Nanobody substitutions against the PH domain of human Pleckstrin homology domain-containing family B member 2

Target sequence: AFVKSGWLLRQSTILKRWKKNWFDLWSDGHLIYYDDQTRQNIEDKVHMPMDCINIRTGQECRDTQPPDGKSKDCMLQIVCRDGKTISLCAESTDDCLAWKFTLQDSRT

Starting nanobody sequence: QVQLVESGGALVQPGGSLRLSCAASGFTDSLYFYSWYRQAPGKEREWVAAIFSGSSITSYEDSVKGRFTISRDDARNTVYLQMNSLKPEDTAVYYCARIVFRYAYNELYWGQGTQVTVSS

The predicted pose of the binder on its target:
Amino acid sequence: AFVKSGWLLRQSTILKRWKKNWFDLWSDGHLIYYDDQTRQNIEDKVHMPMDCINIRTGQECRDTQPPDGKSKDCMLQIVCRDGKTISLCAESTDDCLAWKFTLQDSRT
Amino acid sequence: QVQLVESGGALVQPGGSLRLSCAASGFTDSLYFYSWYRQAPGKEREWVAAIFSGSSITSYEDSVKGRFTISRDDARNTVYLQMNSLKPEDTAVYYCARIVFRYAYNELYWGQGTQVTVSS
């Protein structure tokens, strides 16, 4: 398993509430997220090469605000071809950059 | 023993240019990226720019985009920050960081910093 795994806060679509999900980024470009690190319940998945059309970070993020206590430098959004935007917040600025770089790299 | 050493900080006039260097030594990891951070007196350390080791993917904080360019020379294990059109608000200690990916966390390594002062 491999490229990057870990917790990210994800904003729900309707109520805009922040929920903690466990994310796995696979070397084949699949991004899969779960309720927790046991991976028993898949929440959703994204095939980065096929589905992702843009990744926004920091001040580029739209229609969202950071969770309480988090800097906008921790924010990222995955913009999908089907019109879905997945709004995320990493634990720190460095973690946000690590996710950005690995997600960008996975699109190719 | 791993080490990051910044250099190139100086006093410059507004509108001027500087090139910062960050020499890395002793590292054996294969998946990582470099960032530049800065810290002005009385302010929190803020991220400036980053460059991925696996490809030429870069990222910039909005206030420096178009003025600063991050680059690397892999043969010399060195990262650069070219700073153009410098403004007084760019005055800060600039830190180089290497962020190494681990399975479930990142490991950060910091340099000691180099002072950049922009004043007339």

All structures and binding outcomes described here are computed rather than measured.

1. Problem: The starting nanobody, the first incumbent, has no reliably modelled position on the target, so its contacts are unknown. What does S35Y/F101V do, enlarging a CDR1 side chain and shrinking one in CDR3? Solution: Predicted affinity decreases, and the incumbent stays. The candidate cannot be placed reliably either, so no contact explains the result.

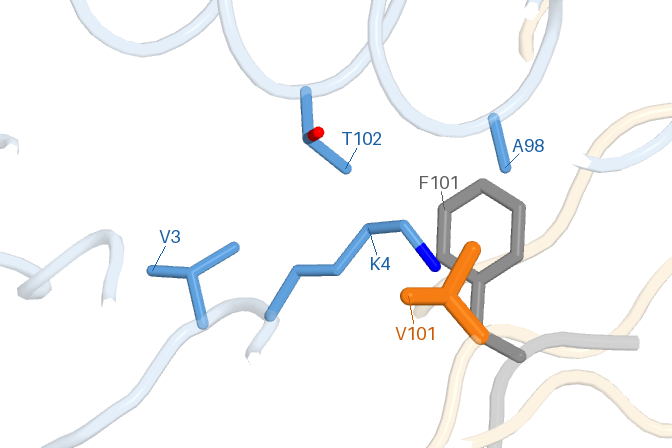
F101V is shown near target V3, K4, A98 and T102, with the old side chain gray, the new one orange and target residues blue. The close-ups each come from a single predicted structure, whose polar contacts are dashed; the text follows the consensus of the predictions, so the two can differ.

2. Problem: Binder F52, in CDR2, likewise has no known contacts. What happens when F52Y adds a hydroxyl to its ring? Solution: The candidate is expected to be a stronger binder and becomes the incumbent. A defined complex emerges, with Y52 against F101 and D105 on a target helix. Tyrosine plausibly suits a spot where an aromatic residue lies beside an acidic one.

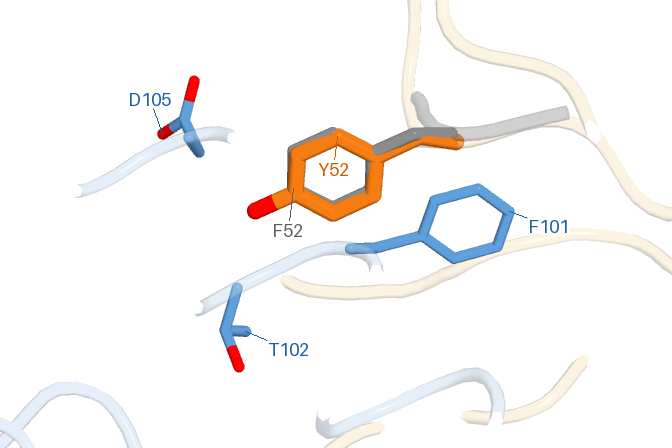
F52Y is shown with target F101, T102 and D105.

3. Problem: In CDR2, A50 rests against target L97 and F101, while N106 in CDR3 hydrogen-bonds to target K4, D94 and D95. How does A50L/N106W fare? Solution: Predicted affinity falls sharply, and the pair is dropped. The binding position becomes uncertain. Leucine may crowd the helix and tryptophan may disrupt the polar network, but their effects cannot be separated.

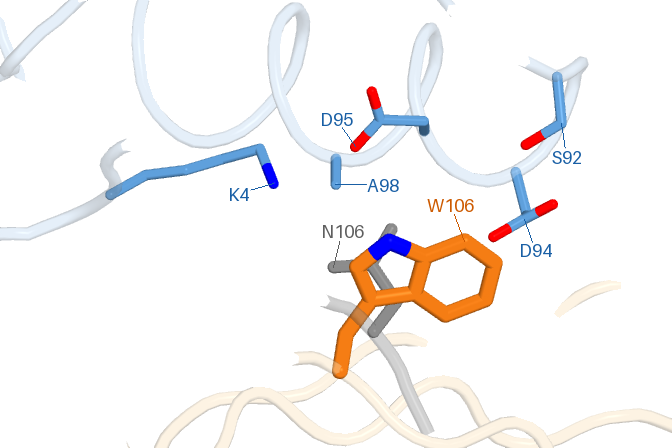
N106W is laid onto the earlier design's pose, near target K4, S92, D94, D95 and A98.

4. Problem: Binder A50 touches target L97 and F101, and Y103 in CDR3 touches target S5 and hydrogen-bonds to target R39. What follows from trimming both with A50G/Y103F? Solution: The change is computed to be unfavorable and is not kept. No dependable complex is modelled. Losing the alanine's packing methyl, the tyrosine's hydroxyl or both could be responsible.

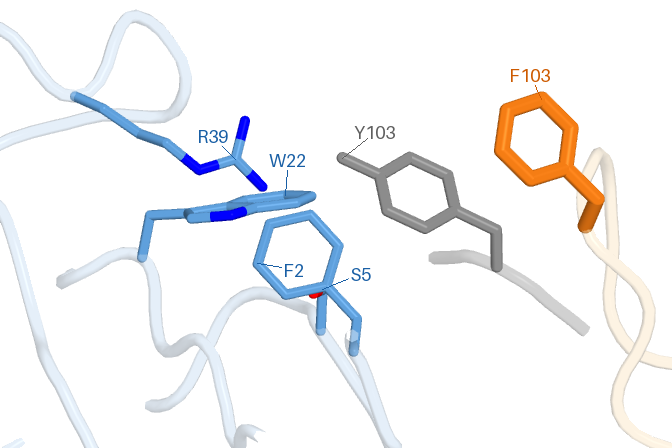
Y103F is overlaid on the earlier design's pose, beside target F2, S5, W22 and R39.

5. Problem: Binder Y52 lies against target F101 and D105. What does the smaller ring of Y52H do there? Solution: This candidate is expected to be a weaker binder, so tyrosine stays. H52 still touches target F101 and forms a hydrogen bond to D105, which apparently does not make up for replacing the tyrosine ring.

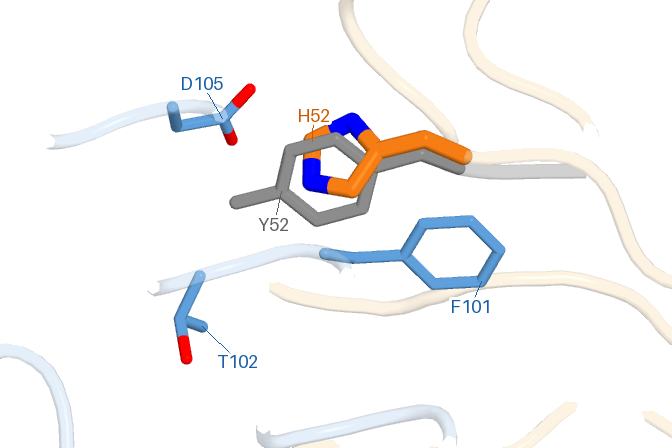
Y52H appears beside target F101, T102 and D105.

6. Problem: Y52W/A104V enlarges both the binder ring next to target F101 and D105 and the CDR3 alanine touching target W22. What is the effect? Solution: Predicted affinity is about the same, and the incumbent stands. W52 keeps the contact with target F101 but not D105, V104 still meets W22, and binder N106 loses its hydrogen bond to D95. The retained packing may be enough, though the added bulk finds no new partner.

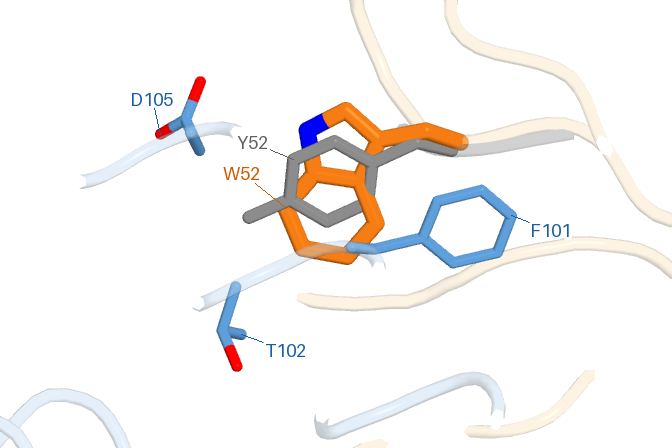
Y52W is drawn with target F101, T102 and D105.

7. Problem: S59 in CDR2 touches and hydrogen-bonds to target K100, and binder N106 bonds to target K4, D94 and D95. How does S59I/N106D compare? Solution: Predicted affinity decreases greatly, and neither substitution is retained. The candidate has no clear placement. Isoleucine lacks a hydrogen-bonding side chain, and aspartate brings negative charge toward two target aspartates, so either could contribute.

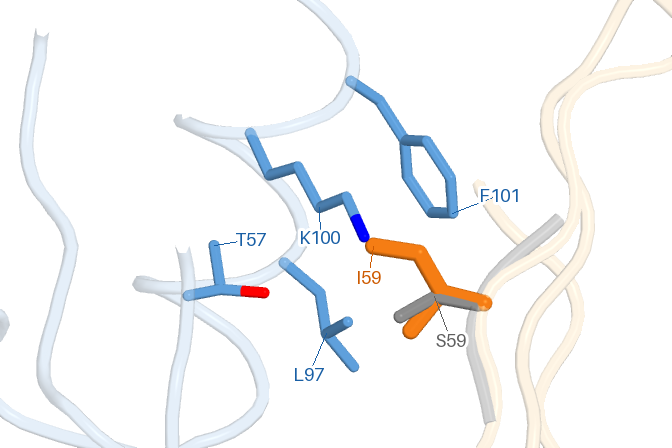
S59I is superimposed on the earlier design's pose, near target T57, L97, K100 and F101.

8. Problem: Y52T puts a short, branched side chain in place of the binder ring that meets target F101 and D105. What results? Solution: The substitution is computed to be strongly unfavorable and is discarded. The complex is no longer well defined. Threonine has a hydroxyl too, but probably cannot supply the packing this incumbent gets from tyrosine.

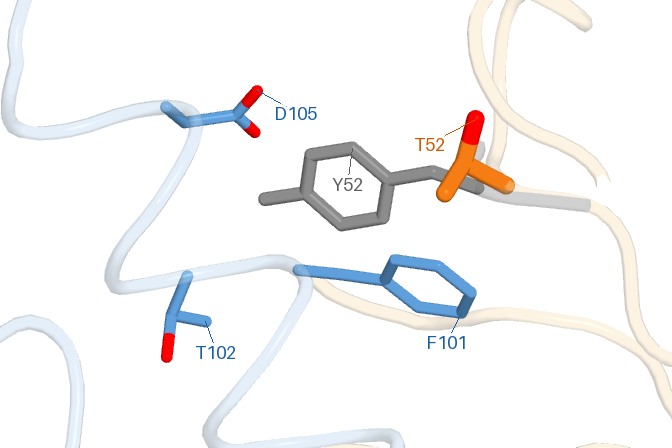
Y52T is shown next to target F101, T102 and D105.

9. Problem: Binder Y52 contacts target F101 and D105, while the binder's own F101 sits on target A98 and T102. What does Y52L/F101Y bring? Solution: A much weaker binder is expected, and the incumbent remains. No trustworthy arrangement emerges. Losing the ring at 52 would fit the threonine result, although the added hydroxyl at 101 may also matter.

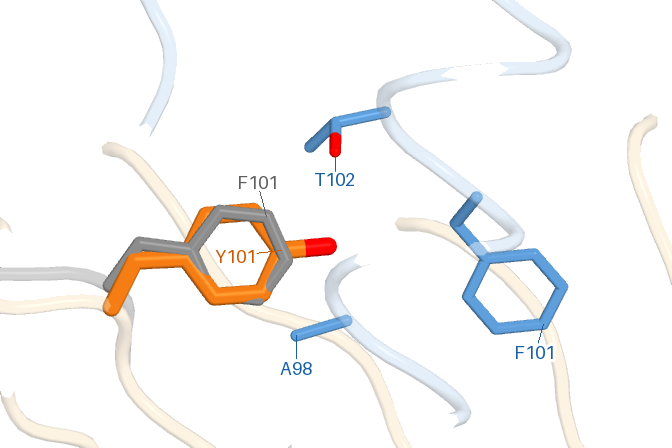
Binder F101Y is shown with target A98, F101 and T102.

10. Problem: Binder S59 lies against target K100 and hydrogen-bonds to it. What happens with S59N, which is still polar but larger? Solution: Predicted affinity falls steeply, so serine is kept. The nanobody loses its defined placement. Together with the candidate containing S59I, this suggests that serine's small size or bonding geometry matters beyond polarity alone.

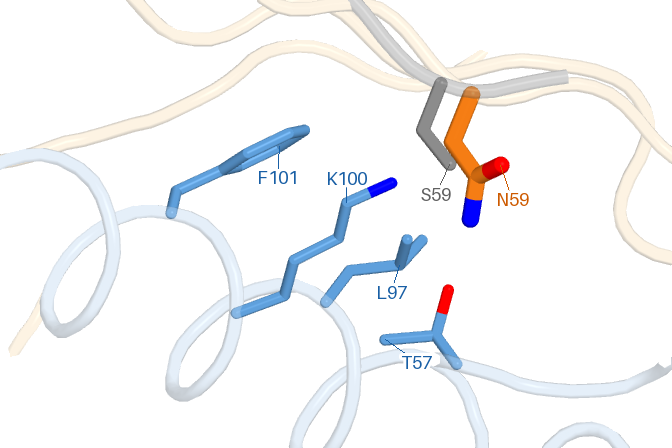
S59N appears among target T57, L97, K100 and F101.

11. Problem: L31 in CDR1 only grazes target V3. How does shortening it with L31V play out? Solution: Predicted affinity is essentially unchanged, and the incumbent keeps leucine. V31 makes no persistent contact with the target, which suggests that this peripheral position contributes little.

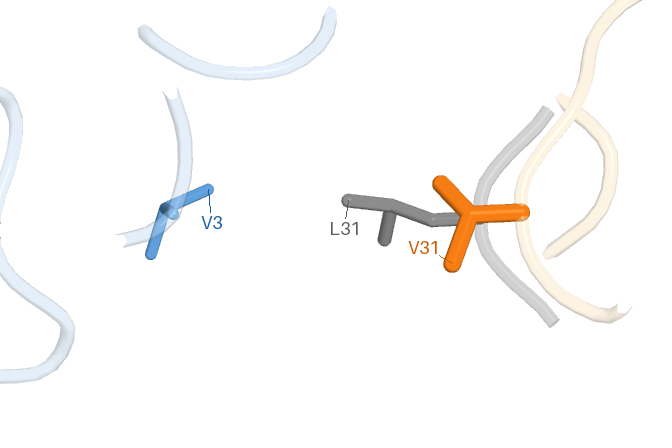
L31V is drawn near target V3.

12. Problem: I99 in CDR3 makes light contact with target D94. What is the effect of I99D? Solution: Predicted affinity decreases, and isoleucine stays. The new contacts cannot be assigned with confidence. Repulsion between neighboring carboxylates is a likely cause, so even a light contact may restrict which charge is tolerated.

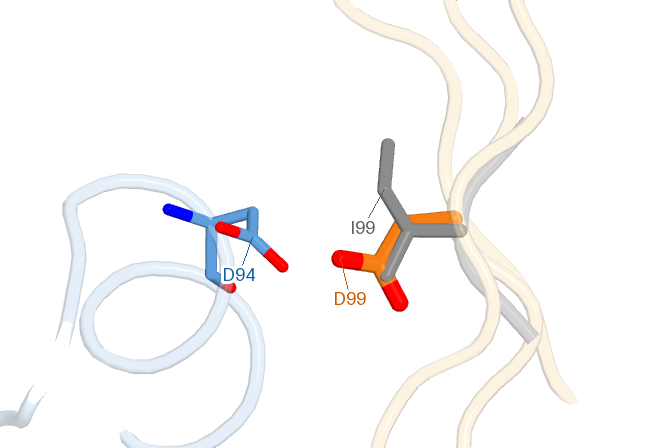
I99D is shown beside target D94.

13. Problem: Binder A104 rests on target W22. How does the longer, charged side chain of A104E fare? Solution: It is computed to be unfavorable and is left behind. The binding position is unresolved. Valine was tolerated here as part of a pair, so glutamate's charge or length may be a poor match for the indole surface.

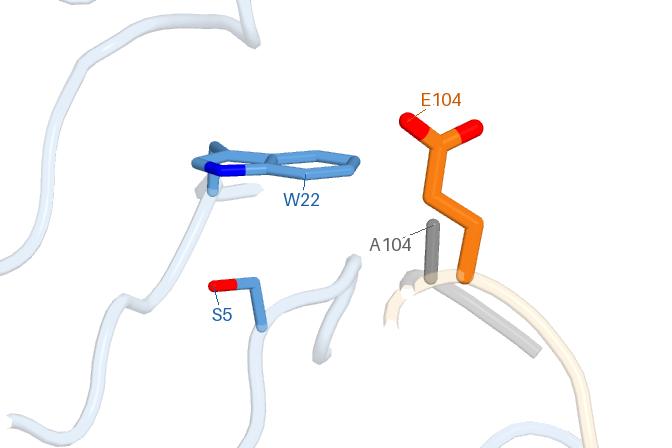
A104E appears with target S5 and W22.

14. Problem: F33 in CDR1 spans target D94, L97, A98 and F101, whereas T58 in CDR2 just brushes target K100 and F101. What does F33T/T58V do? Solution: The candidate is expected to be a far weaker binder and is set aside. It settles into no reliable position. Removing a ring that covers so much of the helix is the likelier cause, but neither substitution is tested alone.

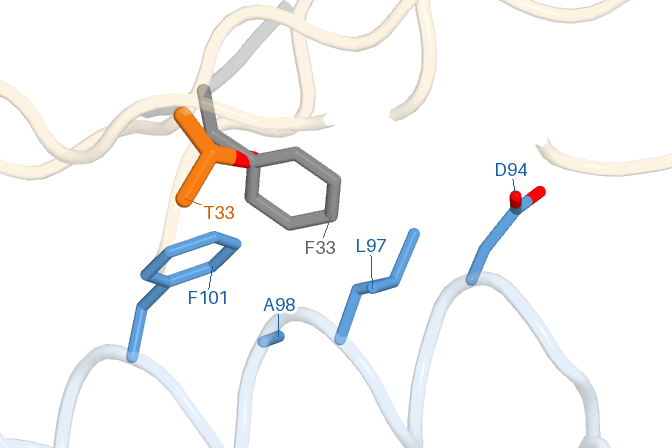
F33T is shown against target D94, L97, A98 and F101.

15. Problem: I57 in CDR2 touches target F101, and binder F101 touches target A98 and T102. What comes of I57R/F101I? Solution: Predicted affinity rises greatly, making this the incumbent. R57 lies along target F101 and Q104 and forms a salt bridge with D105, while I101 keeps both earlier contacts and reaches target K4. Binder Y52 gains a hydrogen bond to D105, though binder S59 loses its packing against K100. Arginine plausibly suits this site by combining a long nonpolar stem with a positive tip, but the gain belongs to the pair.

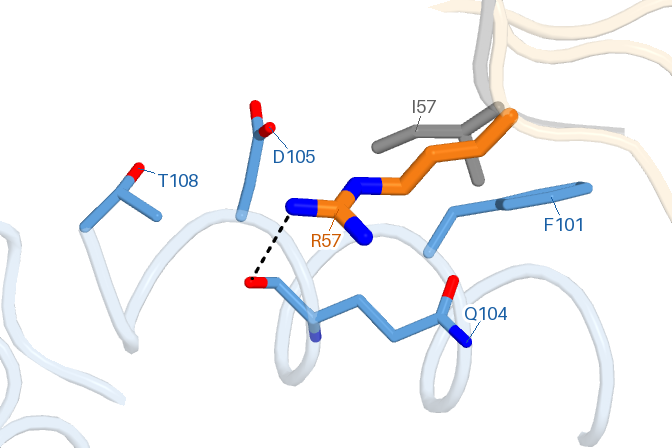
I57R is drawn with target F101, Q104, D105 and T108.

16. Problem: In this incumbent, binder Y103 contacts target F2. What happens when Y103V exchanges its ring for a small, branched side chain? Solution: Predicted affinity increases, and the candidate takes over as incumbent. V103 touches target F2 and K4, and its backbone hydrogen-bonds to that of target S5. Binder N106 also regains a hydrogen bond to D94. Valine favors an extended backbone, which may help CDR3 pair with the target strand.

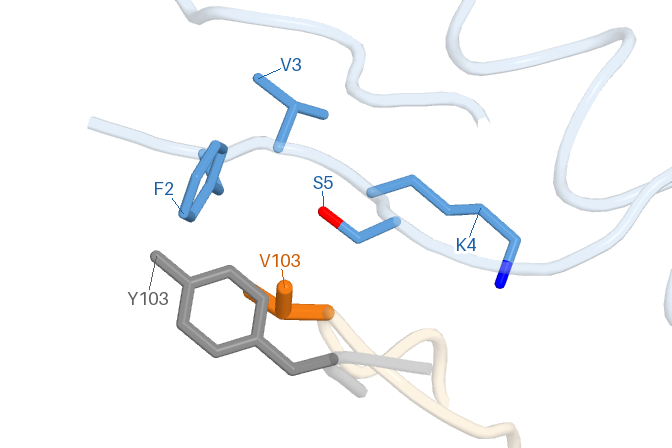
Y103V is shown alongside target F2, V3, K4 and S5.

17. Problem: Binder A50 meets target L97 and F101, while binder R57 touches target F101 and Q104 and pairs with D105. How does A50F/R57H compare? Solution: The pair is computed to be highly unfavorable, and the incumbent holds. F50 touches only L97, and H57 has no lasting target contact. Binder W47, S59 and N106 lose their respective contacts with L97, K100 and D94, although binder Y37 and the R102 backbone gain hydrogen bonds to target D94 and K4. Bulk at 50 may displace the nanobody, compounding the loss of the salt bridge.

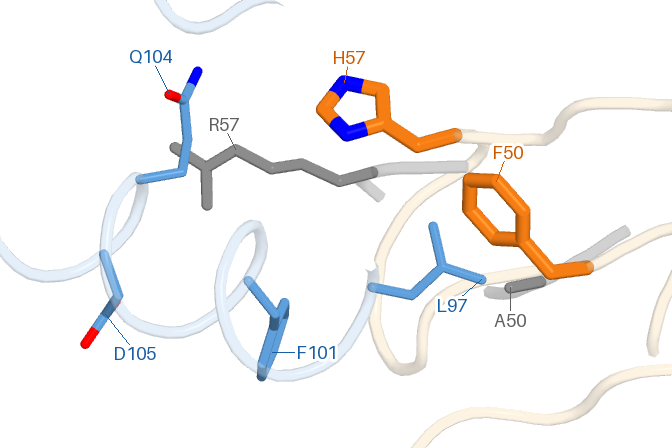
A50F/R57H appears with target L97, F101, Q104 and D105.

18. Problem: Binder Y52 now touches target F101 and D105 and hydrogen-bonds to the latter. What does Y52N do? Solution: Predicted affinity stays about level, and the incumbent retains tyrosine. N52 contacts only target F101. Binder Y37 gains a hydrogen bond to target T93, and binder N106 trades its bond to K4 for one to the D94 backbone. A ring is apparently dispensable here, perhaps because binder R57 now engages the same two target residues.

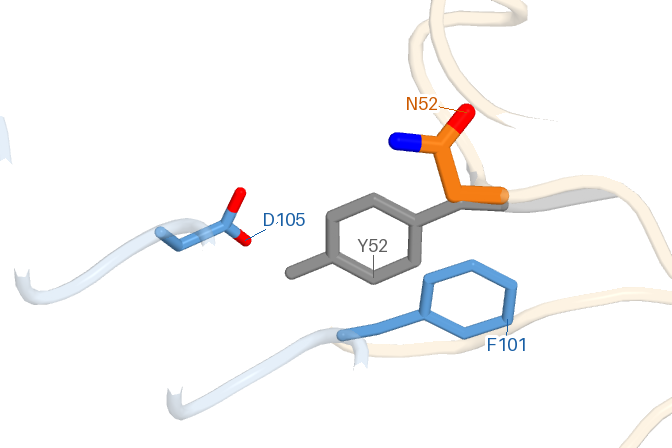
Y52N is shown with target F101 and D105.

The best design overall is candidate 16, which carries F52Y/I57R/F101I/Y103V and is expected to be a far stronger binder than the starting nanobody.

Final sequence: QVQLVESGGALVQPGGSLRLSCAASGFTDSLYFYSWYRQAPGKEREWVAAIYSGSSRTSYEDSVKGRFTISRDDARNTVYLQMNSLKPEDTAVYYCARIVIRVAYNELYWGQGTQVTVSS

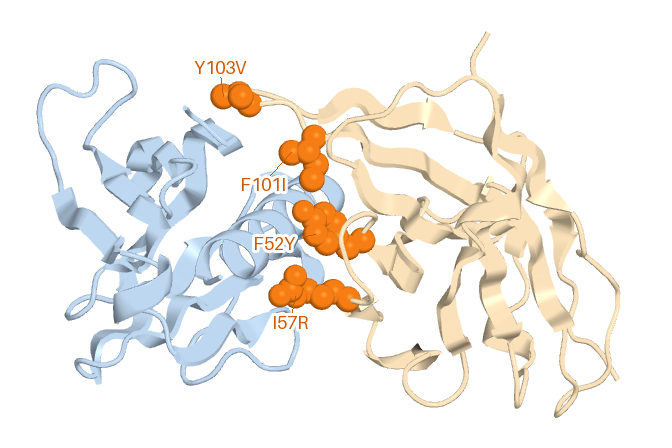
The whole final complex shows the target in pale blue and the binder in pale orange, with side chains that differ from the start as orange spheres.

The predictions favor a binder that covers the target helix around L97, A98 and F101 with nonpolar side chains: aromatic F33 and framework W47, small A50, and I101 reaching toward target T102. Polar contacts border this patch. Binder R57 pairs with target D105, small S59 bonds to K100, framework D62 to Q59, and neutral N106 to K4 and D94. Tyrosine is favored at binder position 52, although asparagine does about as well in the final background. Along the target strand, the predictions prefer valine to tyrosine at binder position 103, where the backbone pairs with target S5.

The predictions disfavor acidic side chains at binder positions 99 and 104, asparagine at 59, and phenylalanine, histidine or threonine at 52 in designs with I57. Resizing A50, replacing N106, removing the F33 ring and exchanging R57 for histidine also look worth avoiding, though that evidence comes only from paired substitutions.